Designing a minibinder for a bacterial protein-tyrosine-phosphatase

The target is a bacterial protein-tyrosine-phosphatase: MNILIVCTANINRSYMAERILKGHLKKGGEKHIHVSSAALLDMKGADADPVAAGLLMENGYDGSGHRSSFLTDRQIDQADLILVMENSQKRLVLDRFPKADGRVRLLKSYSENYSDADPDIQDPYRMSIYHYRVCFSEIYLSVQGLLESLSKRGQR

The starting minibinder is: MSEFEELREMARFVIKFFREDYDDLGDEERERVSRLMKAFVRLLKRFEENGDNPDDPLSFFRRDQ

Co-folded model of the target and the binder:
Amino acid sequence: MNILIVCTANINRSYMAERILKGHLKKGGEKHIHVSSAALLDMKGADADPVAAGLLMENGYDGSGHRSSFLTDRQIDQADLILVMENSQKRLVLDRFPKADGRVRLLKSYSENYSDADPDIQDPYRMSIYHYRVCFSEIYLSVQGLLESLSKRGQR
Amino acid sequence: MSEFEELREMARFVIKFFREDYDDLGDEERERVSRLMKAFVRLLKRFEENGDNPDDPLSFFRRDQ
């Protein structure tokens, strides 16, 4: 199973989500679920945001070696599940890749405290450390809900 | 460390951070922090219901009351 996580620049949100999810899948011995991440904008291989990398490392995740990856047609073809941070990004992915229809979901929809009134994970870039920590926490909760969903799917 | 223990440590870290800065937050920020804390409590409860809780996970949050 291939999971592709997408945000605008792939230096904060999708980067953190990929690394948190990979860490838990590796610990759980899941060898059949593969995770990658990509950007809606071509950031030309930009490094991760240092604040996001710091938050990952402070919490026991691997923050090293990340380069932003521009979203390609092949990545869409190979993905069984495509996770986005915002409803606007869901529309952008479906506009550019109509074949992704039925495979694109909001990452936050897996969160324990998901609300239709607050469906998006906000971009923390160039905001306060408060915004980065809220973003990290929302992604963490969403990933925990996703892991539970993947476990229930395997029980079938 | 079990997944429940990791979740407890993450929840403690998040709560400690927001708690120390809570008075500097605006109303919308405080509401978002409150919803995050509630979400962590609900997630810990679900681990308890699935038999992953060796202790009462809600005691973690009640100690701060």

All structures and binding outcomes here are computed predictions, and none has been measured.

Design 1. The starting binder, our first incumbent, rests Leu7, Met10 and Phe40 around target Tyr140. What does L7M/M10V/F40V do? Result: It is predicted to impair binding, so the incumbent stays. No reliable pose emerges, but two short valines probably leave this hydrophobic patch poorly covered.

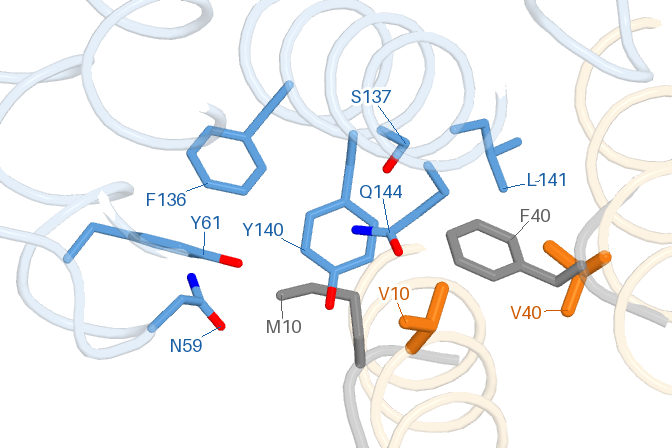
M10V/F40V near target Phe136, Tyr140 and Leu141, with old side chains gray, new ones orange and target residues blue. Each close-up shows one of several predicted models, with close polar atoms joined by dashes; only those that persist from model to model count as bonds in the text.

Design 2. Binder Glu29 touches target Tyr130, Arg32 pairs with target Glu138, and Leu43 and Phe47 lie by target Gln144. How does E29A/R32F/L43M/F47L fare? Result: Reduced affinity is expected. The binder's placement is uncertain, though phenylalanine cannot replace arginine's salt bridge, a plausible cost.

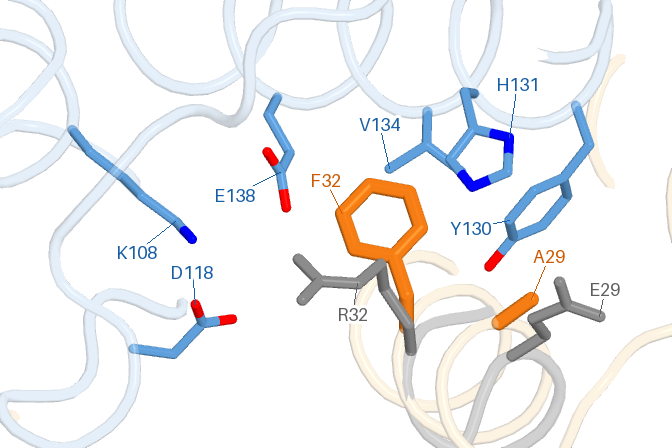
R32F/E29A laid onto the earlier pose, near target Tyr130 and Glu138.

Design 3. What about L7M/F17I/L25K/L36Q, replacing contacts with target Tyr140, Arg133, Tyr130 and Val134, respectively? Result: This is expected to reduce affinity. Without a dependable pose, we can only suspect that polar glutamine suits the Val134 surface poorly.

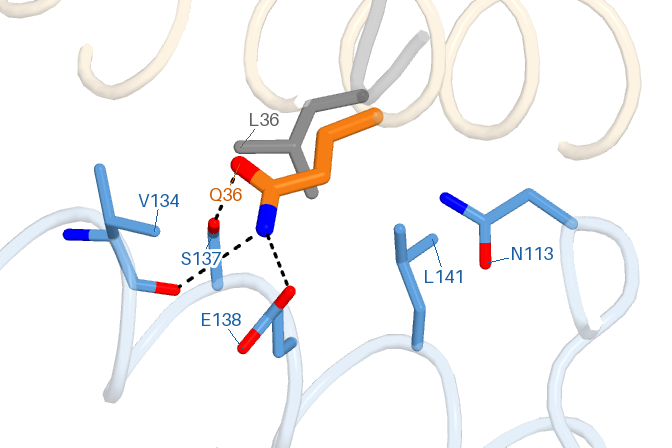
L36Q beside target Val134, Ser137 and Glu138.

Design 4. In the binder's first helix, Glu6 pairs with target Lys27, Phe13 grazes target Glu58 and Asn59, and Phe17 leans on target Arg133. What follows from E6L/F13A/F17Q? Result: Binding is predicted to improve greatly, and this becomes the incumbent. The pose shifts: Leu6 meets target Asn59, Ala13 target Arg133, and Gln17 target Ile129 and Tyr130, while binder Glu3 takes over the Lys27 salt bridge. Shedding two bulky rings may let the helix settle better, though no edit is tested alone.

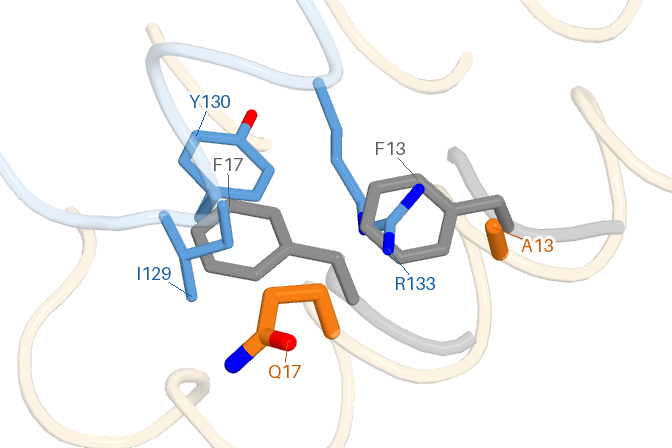
F17Q/F13A near target Ile129, Tyr130 and Arg133, with the old binder laid onto the new pose.

Design 5. Binder Phe18 and loop residue Leu25 contact target Tyr130, while Phe47 skims target Tyr140 and Gln144. Where does F18I/L25F/F47V lead? Result: It is expected to reduce affinity sharply. Phe25 still reaches Tyr130, but Ile18 hardly does and Val47 has no lasting contact. Losing the ring at position 18 may contribute.

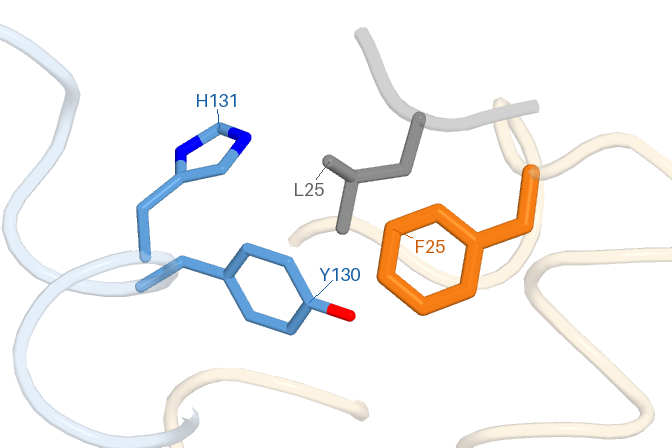
L25F beside target Tyr130 and His131.

Design 6. Binder Glu3 links to target Lys27 and Tyr140. What if E3L/F18H/L25I changes it along with two residues lying against target Tyr130? Result: Severely impaired binding is predicted, with no trustworthy pose. Leucine can supply neither the salt bridge nor the hydrogen bond, which may be part of the reason.

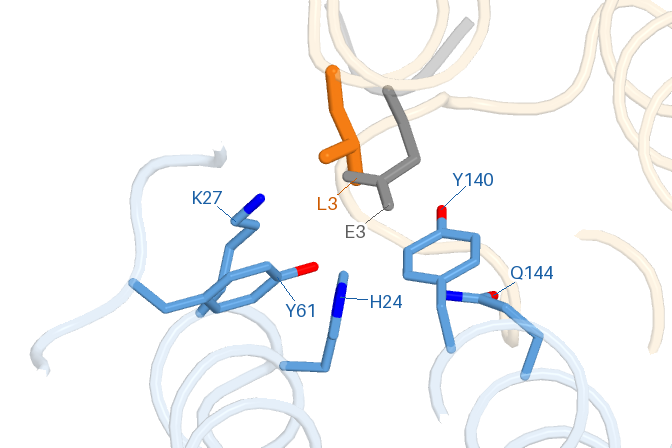
E3L laid onto the earlier pose, near target Lys27 and Tyr140.

Design 7. Binder Met10 covers target Phe136, Ser137 and Tyr140; Glu29 hydrogen-bonds to target Tyr130; Phe40 meets target Ser137 and Leu141; Asp64 has no steady partner. How does M10I/E29D/F40M/D64L compare? Result: It is expected to enhance affinity, and all four edits carry forward. Their partners are unchanged, but binder Leu6 gains target Tyr61 and Tyr140, and binder Glu3 gains target Gln144. The reshaped side chains may seat the first helix more snugly.

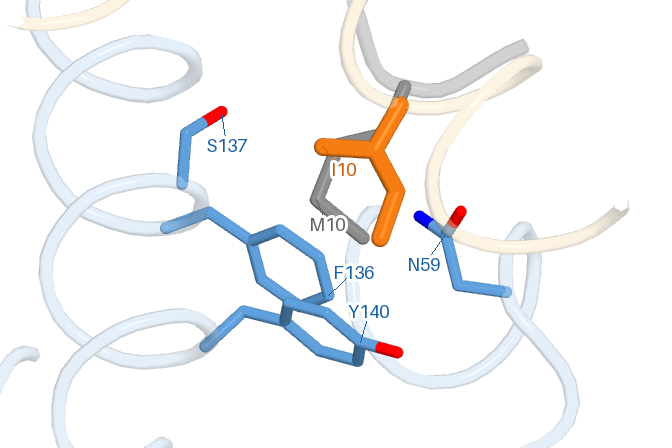
M10I among target Phe136, Ser137 and Tyr140.

Design 8. Binder Leu6 now touches target Asn59, Tyr61 and Tyr140, while Leu36 and Met40 line the target helix from Val134 to Leu141. What does L6T/L36S/M40I bring? Result: A large reduction in affinity is expected. Thr6 keeps only Tyr140, Ile40 keeps only Leu141, and Ser36 scarcely reaches the target. The shorter side chains probably leave gaps.

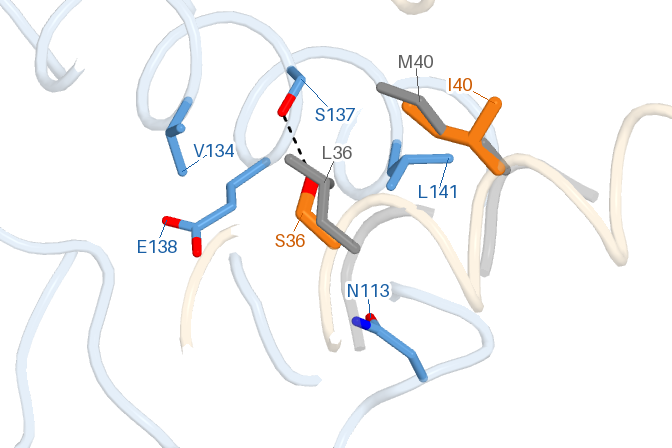
L36S/M40I facing target Val134, Ser137 and Leu141.

Design 9. Binder Arg32 pairs with target Asp118 and Glu138, and Arg42 with target Glu112. What if L6N/R32K/L36I/R42K changes both, plus those same two leucines? Result: The edits are predicted to impair binding. Lys32 retains both salt bridges, but Lys42 forms none, Ile36 loses target Ser137, and Asn6 only brushes its neighbours. Thinner packing is a plausible cause.

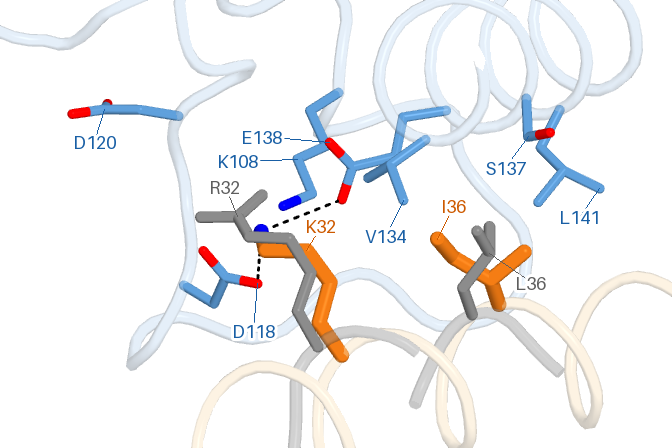
R32K/L36I near target Asp118, Val134 and Glu138.

Design 10. Binder Leu6 and Leu7 share target Tyr140, and Ala39 sits against target Glu112 and Asn113. What happens with L6A/L7P/A39I? Result: It is predicted to impair binding badly, and no clear pose forms. Proline may disrupt the first helix, and isoleucine may crowd the target loop.

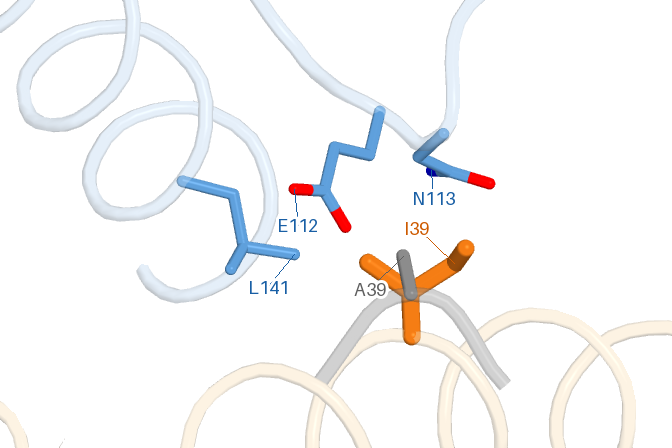
A39I beside target Glu112, Asn113 and Leu141.

Design 11. Binder Glu3 engages target His24, Lys27, Tyr140 and Gln144; Phe18 touches target Tyr130; Phe47 grazes Gln144. How about E3A/F18W/F47Y? Result: Much reduced affinity is expected. Trp18 keeps Tyr130 and Tyr47 hydrogen-bonds to Gln144, but Ala3 loses every polar link, which may outweigh that gain.

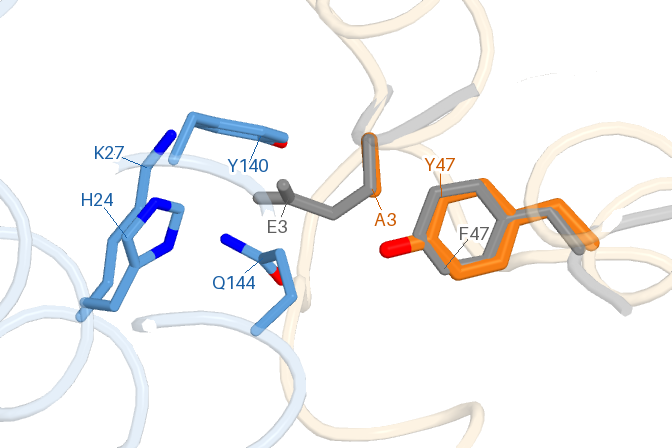
E3A/F47Y near target His24, Lys27, Tyr140 and Gln144.

Design 12. What does E3D/L6M/V14F do, changing the binder's partners for target Lys27, Tyr61 and Arg133, respectively? Result: It is expected to reduce affinity substantially. Asp3 makes only glancing contact, Met6 meets target His24 and Tyr61, and Phe14 spreads over target Tyr130, Arg133 and Val134. Binder Ile10, Ala13 and Phe18 each lose a contact, suggesting that the new ring displaces its neighbours.

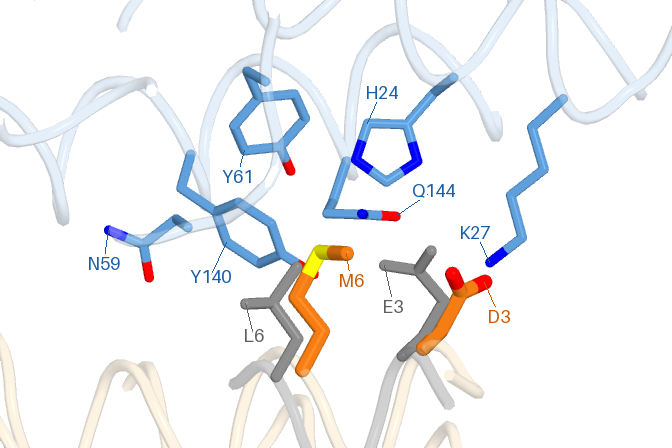
L6M/E3D near target His24, Lys27 and Tyr61.

Design 13. Binder Ala13 touches target Arg133, Leu43 covers target Leu141 and Gln144, and Arg46 bridges target Glu112 and Glu148. What comes of A13I/L43A/R46Y? Result: The prediction is heavily impaired binding. No pose is reliable enough to show why, but removing both a charge and a hydrophobic contact probably hurts.

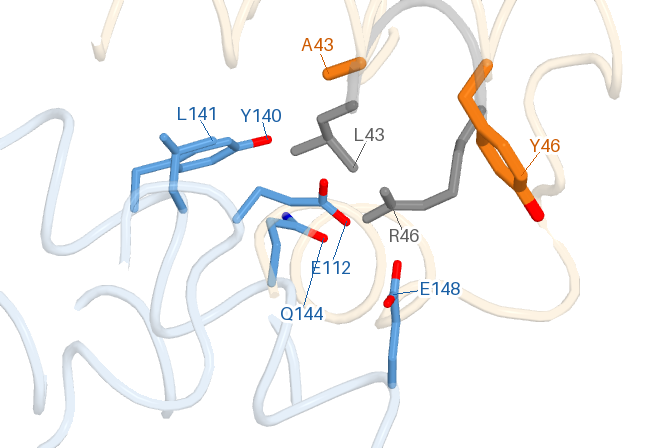
L43A/R46Y laid onto the earlier pose, near target Glu112, Leu141 and Glu148.

Design 14. Binder Met1 skims target Lys27, Asp21 skims the target around Ile129, and Leu6 rests on target Tyr61 and Tyr140. How does M1L/L6E/D21N turn out? Result: This is expected to reduce affinity greatly. None of the new residues makes firm contact, and binder Glu3 loses hydrogen bonds. A carboxylate at position 6 likely suits the aromatic patch poorly.

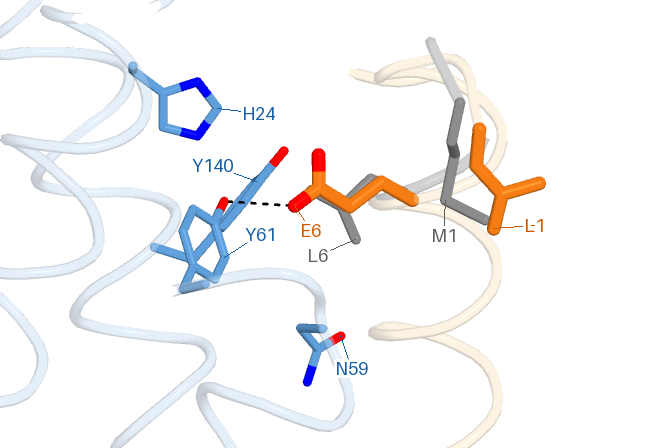
L6E/M1L with target Asn59, Tyr61 and Tyr140.

Design 15. Binder Leu7, Asp29 and Met40 meet target Tyr140, Tyr130 and Leu141, respectively. What should we expect from L7E/D29N/M40Y? Result: Impaired binding is predicted. In a shifted pose, Glu7 engages target His24 and Lys27, and Tyr40 hydrogen-bonds to the backbone of target Ser137. Binder positions 3 and 29 lose hydrogen bonds, however, so the new links may come at the expense of better ones.

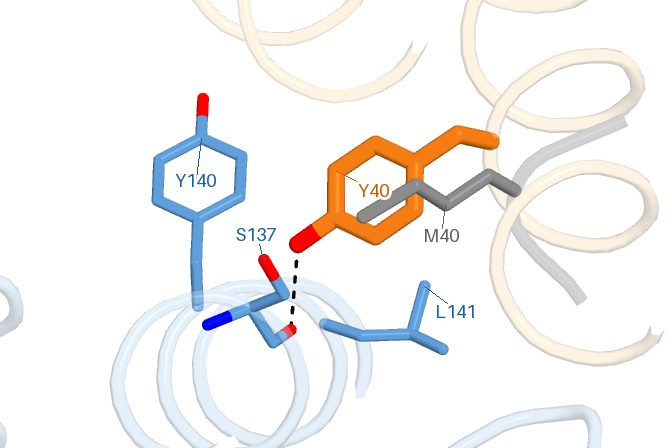
M40Y beside target Ser137, Tyr140 and Leu141.

Design 16. Binder Leu6 meets target Tyr61; Gln17 spans target Ile129, Tyr130 and Arg133; Arg35 and Arg42 pair with target Asp118 and Glu112. What about L6D/Q17S/R35A/R42Y? Result: It is predicted to impair binding strongly. Asp6 is nearly detached, Ser17 keeps only Tyr130, and both salt bridges vanish, so several losses probably add up.

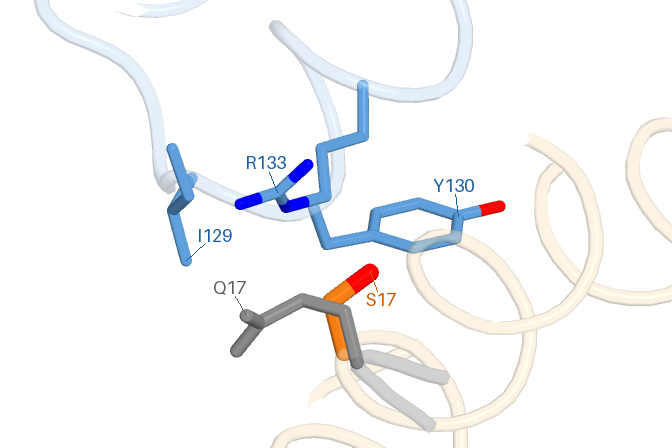
Q17S beside target Ile129, Tyr130 and Arg133.

Design 17. Binder Glu3 holds its polar network around target Lys27, Glu9 has no steady partner, and Arg42 pairs with target Glu112. Where does E3D/E9K/R42A lead? Result: It is predicted to improve binding and becomes the incumbent. Asp3 keeps only the Lys27 salt bridge, Ala42 hardly reaches Glu112, and Lys9 hydrogen-bonds to the backbone of target Glu58. That bond may help, but the contacts do not fully explain the gain. E3D also appears in design 12, so its value may depend on the accompanying edits.

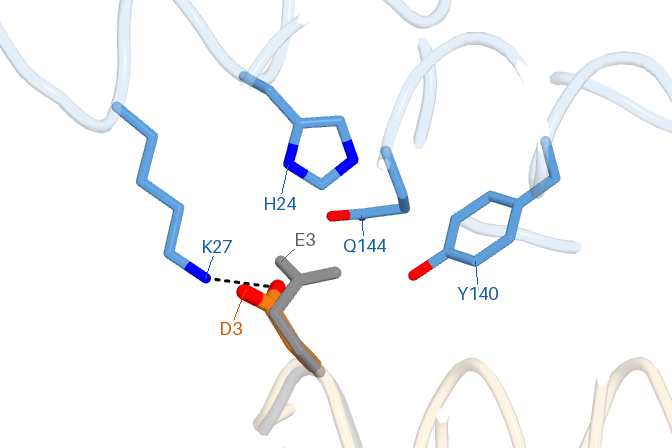
E3D near target His24, Lys27, Tyr140 and Gln144.

Design 18. Binder Val14 touches target Arg133, Ala39 target Glu112 and Asn113, and Leu43 target Leu141 and Gln144. How does V14F/A39S/L43E fare? Result: Steeply reduced affinity is expected. Ser39 hydrogen-bonds to Asn113, Glu43 keeps only Leu141, and Phe14 meets target Val134. Binder Ala13 and Phe18 lose contacts as in design 12, again suggesting crowding.

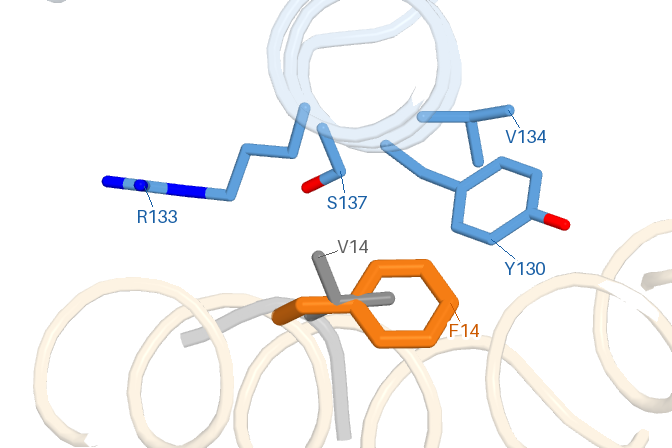
V14F among target Tyr130, Arg133 and Val134.

Design 19. Binder Ile10 lies against target Phe136, Gln17 and Phe18 against target Tyr130, and Arg32 bridges target Asp118 and Glu138. What does I10W/Q17W/F18L/R32Q do? Result: It is predicted to impair binding severely. The pose is unresolved, but two tryptophans may be too bulky, and glutamine lacks the charge for those bridges.

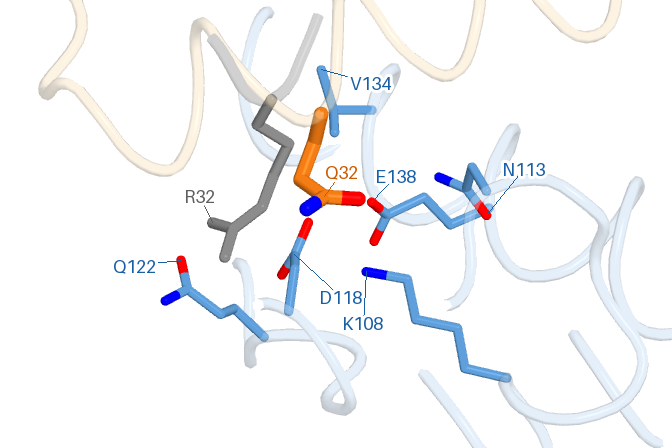
R32Q laid onto the earlier pose, near target Asp118, Gln122 and Glu138.

The best overall is design 17, which carries E3D/E6L/E9K/M10I/F13A/F17Q/E29D/F40M/R42A and is predicted to bind far better than the start: MSDFELLRKIARAVIKQFREDYDDLGDEDRERVSRLMKAMVALLKRFEENGDNPDDPLSFFRRLQ

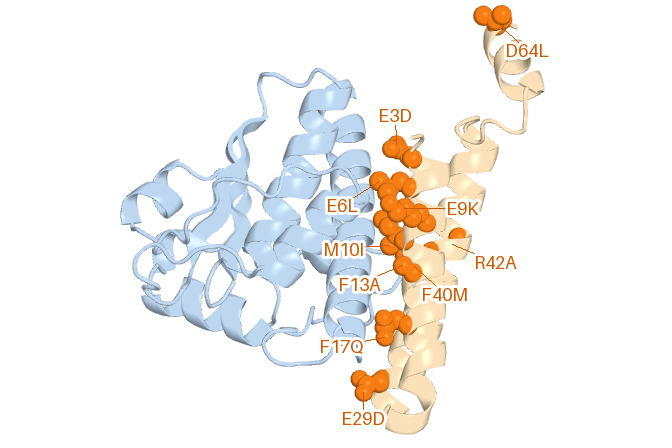
The final complex, with the target pale blue, the binder pale orange and side chains that differ from the start as orange spheres.

What does this target want? The predictions favor medium-sized hydrophobic side chains along the target helix running through Tyr130 and Tyr140. Binder Leu7 and Ile10 cover target Tyr140, Leu36 covers target Val134, and Met40 and Leu43 cover target Leu141. Nearby, binder Leu6 rests on target Asn59 and Tyr61, and every design replacing that leucine is predicted to bind worse. Binder Gln17, Phe18, Leu25 and Asp29 gather around target Tyr130.

At the edges, the predictions favor polar partners: an acid at binder position 3 for target Lys27, lysine at 9 for the backbone of target Glu58, and arginines at 32, 35 and 46 for target Asp118, Glu138, Glu112 and Glu148. Binder Arg42 appears dispensable.

They disfavor bulk at binder positions 13, 14 and 39, polar residues at 6, 36 and 43, and proline in the first helix. Because the edits always come in groups, each of these preferences is an inference.